# Designing an antibody Fv against translation initiation factor IF-1

Our target is translation initiation factor IF-1 from Gammaproteobacteria: MAKDDVIEFEGSVSETLPNTMFRVKLENGHEIIAHISGRMRKNYIRILTGDRVKVEMTPYDLTKGRITYRMK

Our starting heavy and light chains, each numbered sequentially: VH: EVQLVESGGGLVRPGRSLRLSCTVSGFTSNNKDVSWVRQAPGKGLEWISFIFIWDDEETKEYAASVKGRFTISRDDSKNIAYLQMNSLKTEDTAVYYCTRLTYTTTRNSFHTGMDVWGQGTTVTVSS VL: DIQMTQSPSSLSASVGDRVTITCRTSQDIYKYVAWYQQKPGKAPKLLIFDASNLQTGVPSRFSGSGSGTVFTLTISSLQPEDFAAYYCQQYKSLSKTFGQGTRLEIK

Modelled complex:
């Protein structure tokens, strides 16, 4: 299966966590732990509590995701 | 058509090491992600390790029973996955299967299962 | 790790019987369950994914159901070739744990 074919949700950051991790409440009501994507890290994008984000679910692991986009 | 062939099994003494190989052939370019599953004689299936690459980062995961002793790796230029097994114990005696996970997405959905399995290679750890 | 518990551990049934195998999980896994058949000396074969979706080539007498923490595999009319072990597996997390298995014997 292609890596480009991933599950994406919108959500809001409920808590910032150590090691550039975040607790995110997804639009489907689930809460997950997300890391910032490598691309966003390279561009120095800061994520704060209350930010709305797009999250790609980690392949093969539906308990974790990666923040790929910060919305306002 | 995807095929997986395990090799490297054999008889070894406790405390020794062995490396298993999983050769992947006939695959599409999109799914080289591999898991190892073992089955001790007369027992059920036990997942032991998984490796995939996403966003240029390698992810490896291990069952508690082998963590710290086994290392999974892959060489995509050769289409081979490896399981390095160190500090082998008699309870590691099993048939070792290499398997591919199915990964398919739809909006708000996620599908996986182990749809392709090798024939298995037997590891016997005995004094 | 998410625990997977199958029942029964073994089962005897006659050709034509309806057979149900249950898998219970230690936490909610929504629908992320697969079922496998394994015949002696062979690698396992995927039957069902996402709790209820039939893998290509699997006879329609096999079906899966369930959500959350309880899942079932049903064989609607048992055939002689269905003598095998059956395993459930969760794939919600990276640790792709299996149930302990159910051995199905045909009378």
């Amino acid at each position: 299966m292609a890596k480009d074919d991933v599950i994406e949700f919108e959500g809001s950051v409920s808590e910032t966590l150590p090691n550039t991790m975040f607790r995110v409440k997804l639009e489907n009501g689930h809460e997950i732990i997300a890391h910032i994507s490598g691309r966003m890290r390279k561009n120095y994008i800061r994520i704060l509590t209350g930010d709305r984000v797009k999250v790609e679910m980690t392949p093969y692991d539906l308990t974790k995701g990666r923040i790929t986009y910060r919305m306002k | 058509e995807v095929q997986l062939v395990e090799s490297g099994g054999g008889l070894v003494r406790p405390g020794r090491s062995l490396r298993l190989s999983c050769t992947v052939s006939g695959f599409t370019s999109n799914n080289k992600d591999v898991s190892w599953v073992r089955q001790a004689p007369g027992k059920g299936l036990e997942w032991i390790s998984f490796i995939f690459i996403w966003d240029d980062e390698e992810t490896k995961e291990y069952a508690a029973s082998v963590k710290g002793r086994f290392t999974i790796s892959r060489d995509d230029s050769k289409n081979i996955a490896y399981l390095q097994m160190n500090s082998l114990k008699t309870e590691d005696t099993a048939v070792y299967y290499c398997t591919r996970l199915t990964y398919t997405t739809t909006r708000n959905s996620f599908h996986t299962g182990m749809d392709v399995w090798g024939q298995g290679t037997t590891v016997t750890v005995s004094s | 790790d998410i625990q997977m518990t199958q029942s029964p551990s073994s089962l005897s049934a006659s050709v034509g019987d309806r057979v149900t195998i249950t898998c219970r999980t230690s936490q909610d896994i929504y629908k992320y369950v697969a079922w496998y058949q394994q015949k002696p000396g062979k690698a396992p074969k995927l039957l069902i994914f996402d709790a209820s979706n039939l893998q290509t080539g699997v006879p329609s007498r096999f079906s899966g159901s369930g959500s959350g923490t309880v899942f079932t595999l049903t064989i609607s009319s048992l055939q002689p070739e269905d003598f095998a072990a059956y395993y459930c597996q969760q794939y919600k997390s990276l640790s792709k744990t299996f149930g302990q298995g159910t051995r199905l014997e045909i009378k």

Every structure and every statement about binding here comes from computational prediction, not from measurement.

## 1. Light S93Y and K96Y

We begin with light S93Y and K96Y, which together are predicted to be deleterious. In the parent, light S93 only grazes the target, while light K96 hydrogen-bonds to the backbone of target Y60. The mutant has no reliable pose, so we can only suspect the lost bond or the added bulk. We keep the parent.

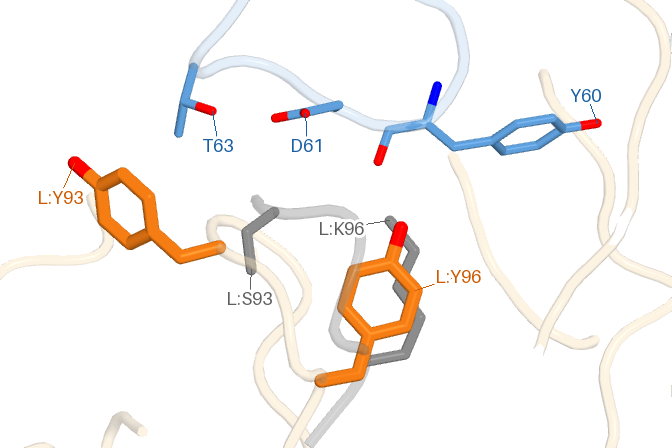
Light S93Y and K96Y near target Y60, D61 and T63, with old side chains gray, new ones orange and target residues blue. In every panel, a dashed line is a polar contact in that particular model; the text follows the consensus of the predictions, so the two can differ.

## 2. Heavy W54Q and N108L

Heavy W54Q with N108L is predicted to be neutral. The tryptophan lies against target E56, T58 and P59, whereas glutamine keeps only P59, and heavy 108 stays marginal. New contacts elsewhere, including heavy F110 on target F9 and M57, may compensate. The parent stays.

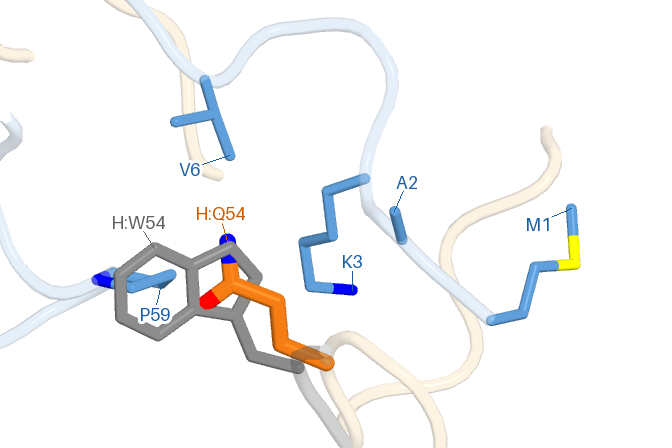
Heavy W54Q with target M1, A2, K3, V6 and P59.

## 3. Heavy D55R

Now we reverse a charge with heavy D55R, and the modelled interaction gets stronger. Aspartate forms a salt bridge with target R66. Arginine pairs with target E56 instead, and gains packing and a backbone hydrogen bond with target D4. These acidic neighbors apparently outweigh the like charge of R66 nearby. This mutant becomes the parent.

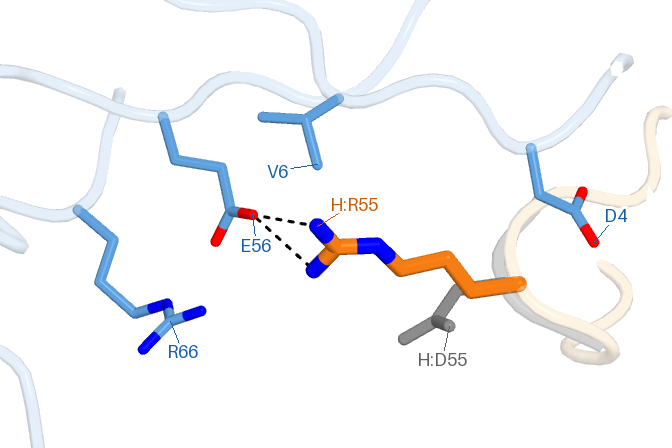
Heavy D55R with target D4, V6, E56 and R66.

## 4. Heavy I53W and R107N

The predicted effect of heavy I53W with R107N is strongly negative. Heavy R107 makes salt bridges with target E10 and E27, which uncharged asparagine cannot replace, and heavy I53 only brushes target K3 and D4. Without a reliable mutant pose, we cannot separate lost charge from possible crowding by tryptophan. We drop both.

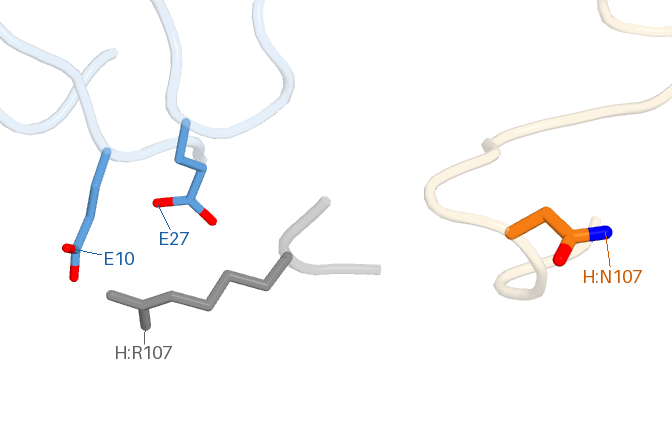
Heavy R107N beside target E10 and E27.

## 5. Heavy F52Y and W54Y

Two tyrosines, heavy F52Y and W54Y, are computed to be favorable. Heavy 52 rests on target P59 and Y60 as before. Heavy Y54 keeps the tryptophan's packing on target T58 and P59 and adds hydrogen bonds to the backbone of target D5 and I7. Tyrosine plausibly suits this spot by offering both a ring and a hydroxyl. We carry both forward.

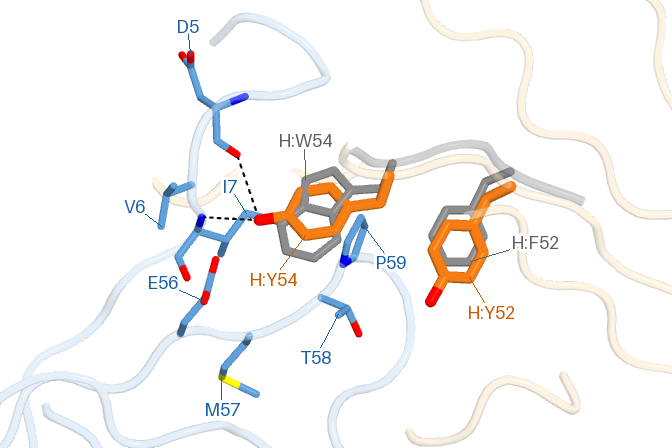
Heavy F52Y and W54Y with target D5, V6, I7 and E56 through P59.

## 6. Heavy Y52F

What if we undo one, with heavy Y52F? The predicted effect is neutral. Either ring packs against target P59 and Y60, so this hydroxyl seems dispensable, and the previous gain points to heavy W54Y. The parent retains Y52.

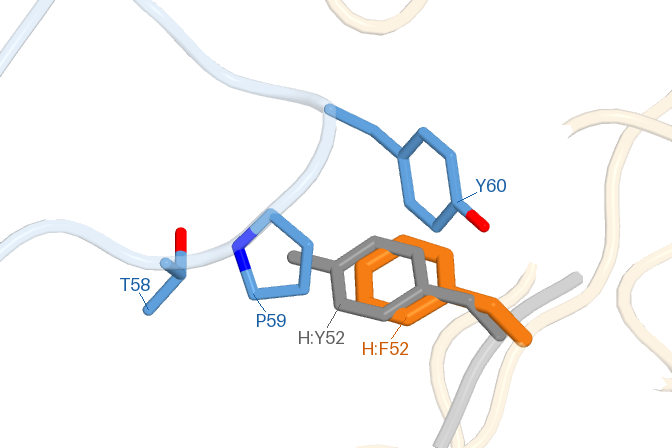
Heavy Y52F beside target T58, P59 and Y60.

## 7. Light L94M and K96I

With light L94M and K96I, the modelled interaction gets weaker. Methionine keeps the leucine's contact with target D61 but loses Y60. Isoleucine cannot make the lysine's hydrogen bond to the Y60 backbone, and heavy F50 also leaves that residue. A looser hold on Y60 is a likely cause, though we cannot assign it to either mutation. Neither is kept.

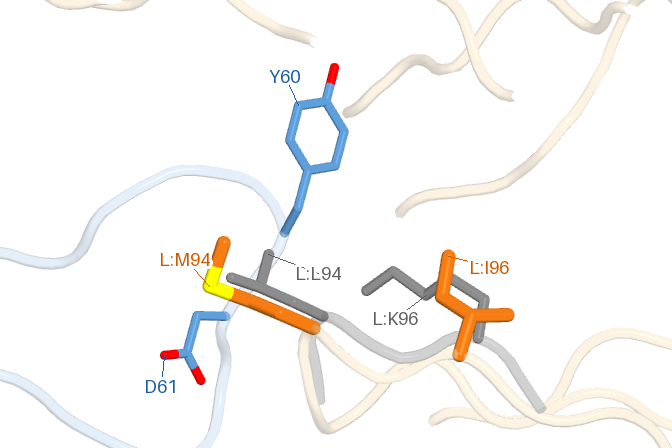
Light L94M and K96I near target Y60 and D61.

## 8. Heavy F110L

Heavy F110L is predicted to be neutral. Phenylalanine touches target F9, M57 and L62; leucine touches I7, F9 and L62. This hydrophobic patch seems content without an aromatic ring. We stay with the parent.

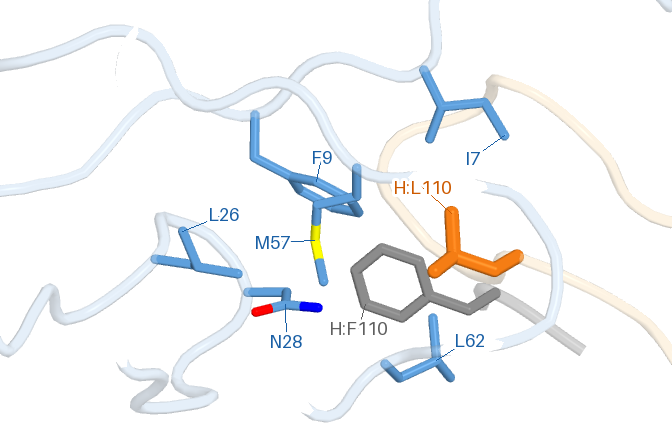
Heavy F110L among target I7, F9, L26, N28, M57 and L62.

## 9. Light K92L

Next comes light K92L, which is predicted to be beneficial. Both residues pack on target L62 and T63 and share a backbone-to-backbone hydrogen bond with L62, so the local contacts do not explain the gain. Perhaps an uncharged, nonpolar side chain sits more comfortably against L62. This is our new parent.

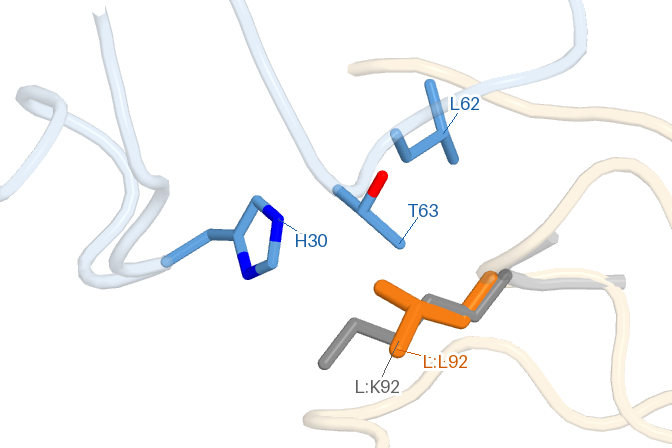
Light K92L with target H30, L62 and T63.

## 10. Heavy T105V and F110V

For heavy T105V with F110V, the predicted effect is positive. Threonine barely reaches target I7 and F9, while valine, with a methyl in place of the hydroxyl, packs on both and on M1. Heavy V110 keeps target F9 and L62 and trades I7 for P59. The pair probably fits this nonpolar surface better, though neither earns the credit alone. Both go forward.

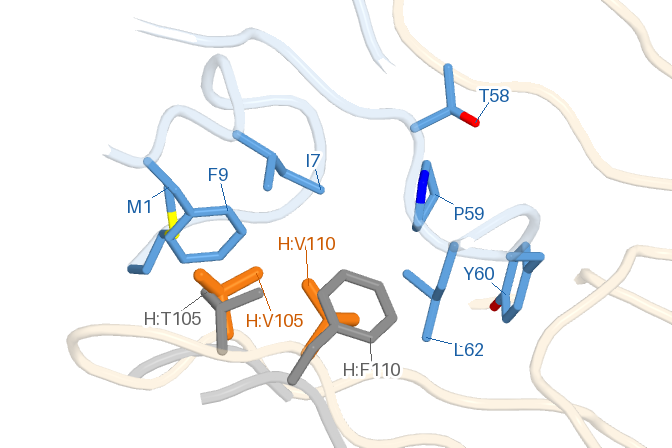
Heavy T105V and F110V with target M1, I7, F9, T58, P59, Y60 and L62.

## 11. Heavy Y54G

Heavy Y54G is computed to be unfavorable. Tyrosine packs on target D4, I7, T58 and P59 and hydrogen-bonds to the backbone of D5 and I7. Glycine, with no side chain, merely skims D5, and neighboring heavy Y52 loses target P59. The tyrosine looks like an anchor, and we keep it.

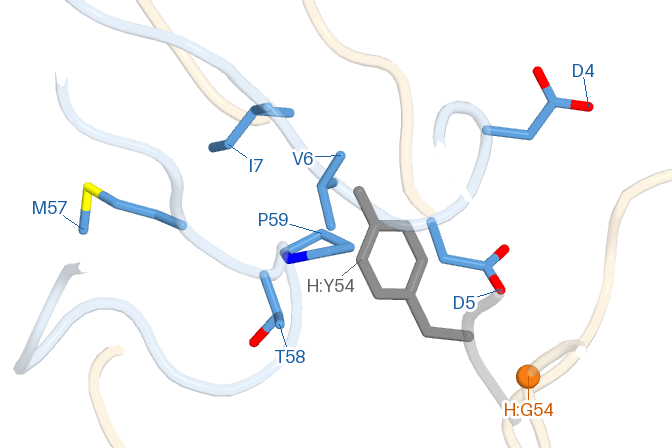
Heavy Y54G with target D4 through I7 and M57 through P59.

## 12. Heavy I53T and light N53T

Heavy I53T with light N53T leaves the modelled interaction about the same. Heavy 53 gives up a backbone hydrogen bond with target K3, apparently at little cost, and light 53 has no lasting contact either way. The parent stands.

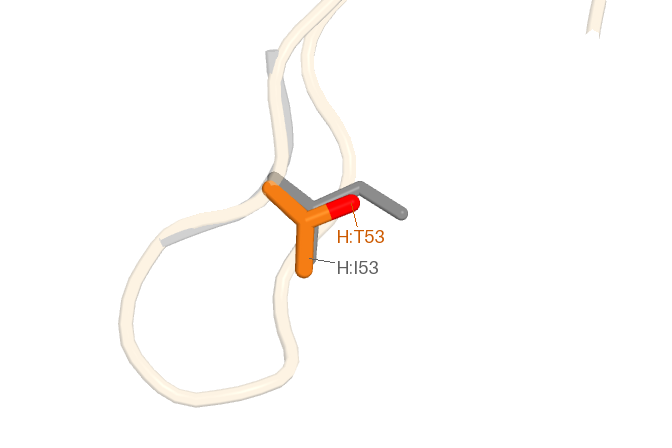
Heavy I53T, with no target residue near enough to draw.

## 13. Light Y91L

The predicted effect of light Y91L is neutral. Tyrosine packs on target L62, which leucine hardly reaches. Several other binder residues surround L62, which may make this contact expendable. We leave Y91 in place.

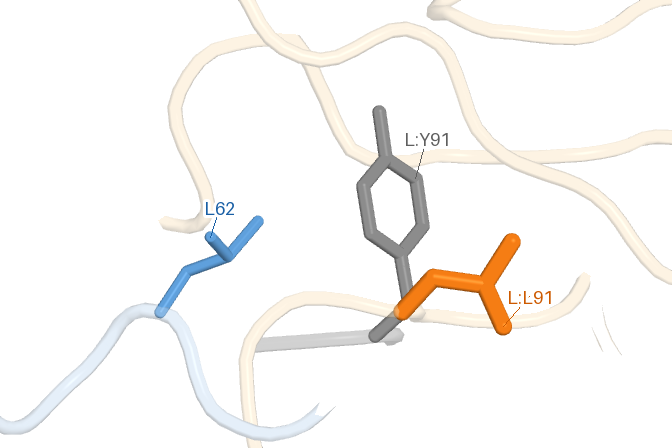
Light Y91L beside target L62.

## 14. Light L92T

Light L92T is predicted to be deleterious. Threonine preserves the backbone bond to target L62 and the packing on L62 and T63, but farther away heavy V110 loses target P59 and heavy T112 loses Y60. Leucine outperforms both lysine and threonine, so its nonpolar bulk may be what matters. We keep it.

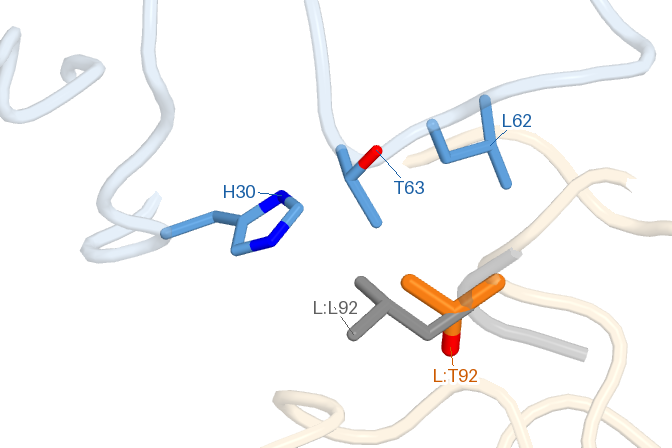
Light L92T with target H30, L62 and T63.

## 15. Heavy S109T and light L94S

Together, heavy S109T and light L94S are predicted to be neutral. Heavy 109 stays at the fringe of target F9 and N28, and light S94 loses most of the leucine's contact with target Y60 and D61. That packing seems unnecessary here, which casts more suspicion on K96I in mutant 7. The parent is unchanged.

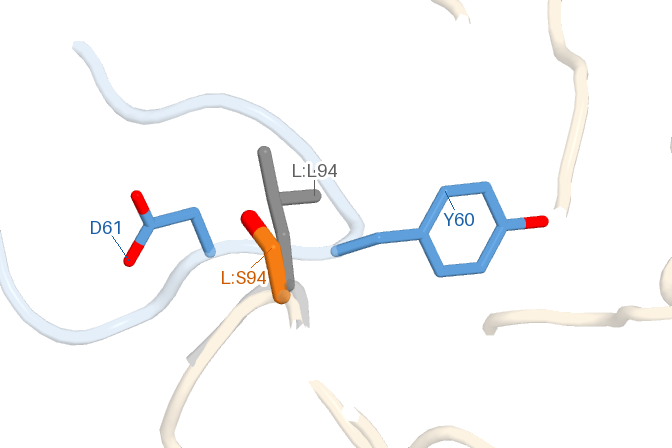
Light L94S near target Y60 and D61.

## 16. Heavy R55A

With heavy R55A, the modelled interaction gets much weaker. Arginine lies against target D4, while alanine makes no stable contact. Notice that heavy Y54 also loses its hydrogen bonds to the backbone of target D5 and I7. The long, positive side chain may hold the target's acidic N-terminal stretch in place for its neighbor. Arginine stays.

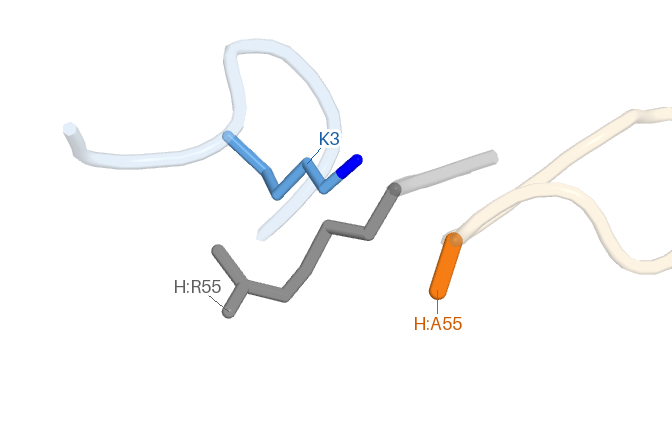
Heavy R55A with target K3.

## 17. Light S93F and L94F

Light S93F with L94F is computed to be unfavorable. Light F93 gains packing on target T63, but F94 keeps only D61 and loses Y60. Across the interface, heavy Y54 and R55 exchange contacts with target D4, D5 and T58 for bonds to E56. The two rings may shift the whole pose. We discard them.

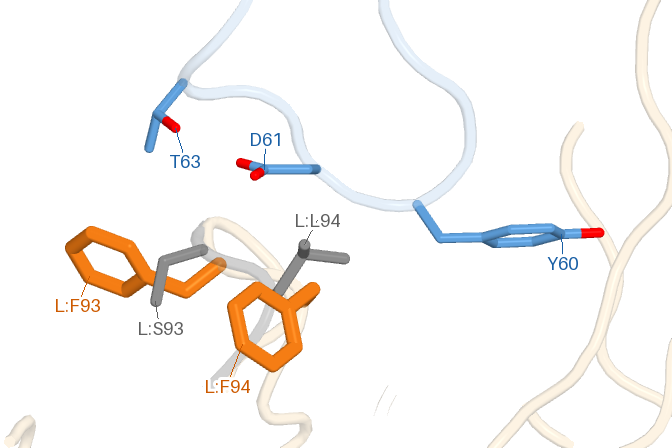
Light S93F and L94F near target Y60, D61 and T63.

## 18. Light N53T

On its own, light N53T is predicted to be neutral. Neither side chain makes steady contact with the target, consistent with mutant 12. We retain the parent.

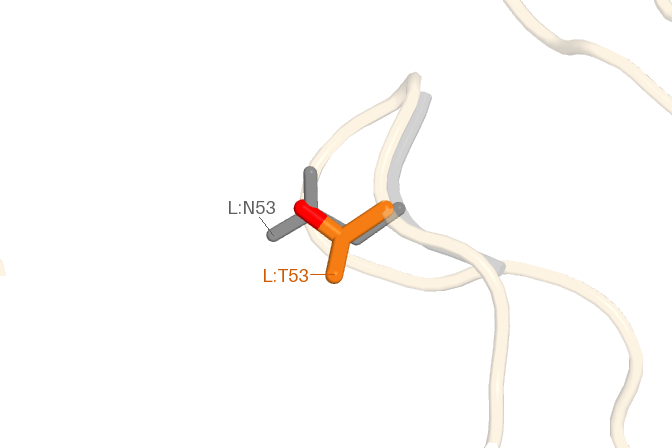
Light N53T, with no target residue near enough to draw.

## What this target wants

Our best design is mutant 10: VH: EVQLVESGGGLVRPGRSLRLSCTVSGFTSNNKDVSWVRQAPGKGLEWISFIYIYRDEETKEYAASVKGRFTISRDDSKNIAYLQMNSLKTEDTAVYYCTRLTYTVTRNSVHTGMDVWGQGTTVTVSS VL: DIQMTQSPSSLSASVGDRVTITCRTSQDIYKYVAWYQQKPGKAPKLLIFDASNLQTGVPSRFSGSGSGTVFTLTISSLQPEDFAAYYCQQYLSLSKTFGQGTRLEIK

It carries heavy F52Y, W54Y, D55R, T105V and F110V, plus light K92L. It is predicted to bind far better than the start, with moderate confidence in the modelled interface.

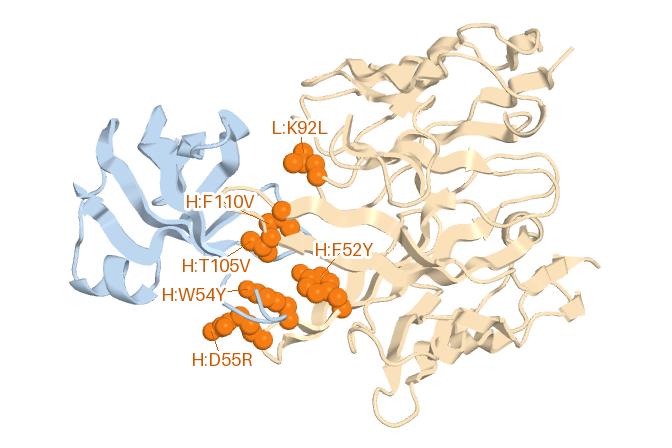
The final complex, target pale blue and binder pale orange, with side chains that differ from the start as orange spheres.

The predictions favor tyrosine at heavy 54, to pack on target P59 and bond to the N-terminal backbone, and arginine at heavy 55, beside acidic target D4. Target P59 and Y60 sit against aromatic residues, with either phenylalanine or tyrosine serving at heavy 52, while light K96 bonds to the Y60 backbone. The patch around target I7, F9 and L62 favors nonpolar partners: the valine pair at heavy 105 and 110, and leucine at light 92.

The predictions argue against glycine at heavy 54, alanine or aspartate at heavy 55, and threonine or lysine at light 92. On the evidence of paired mutations only, they also discourage replacing light K96, putting aromatic rings at light 93 and 94, and combining heavy I53W with R107N.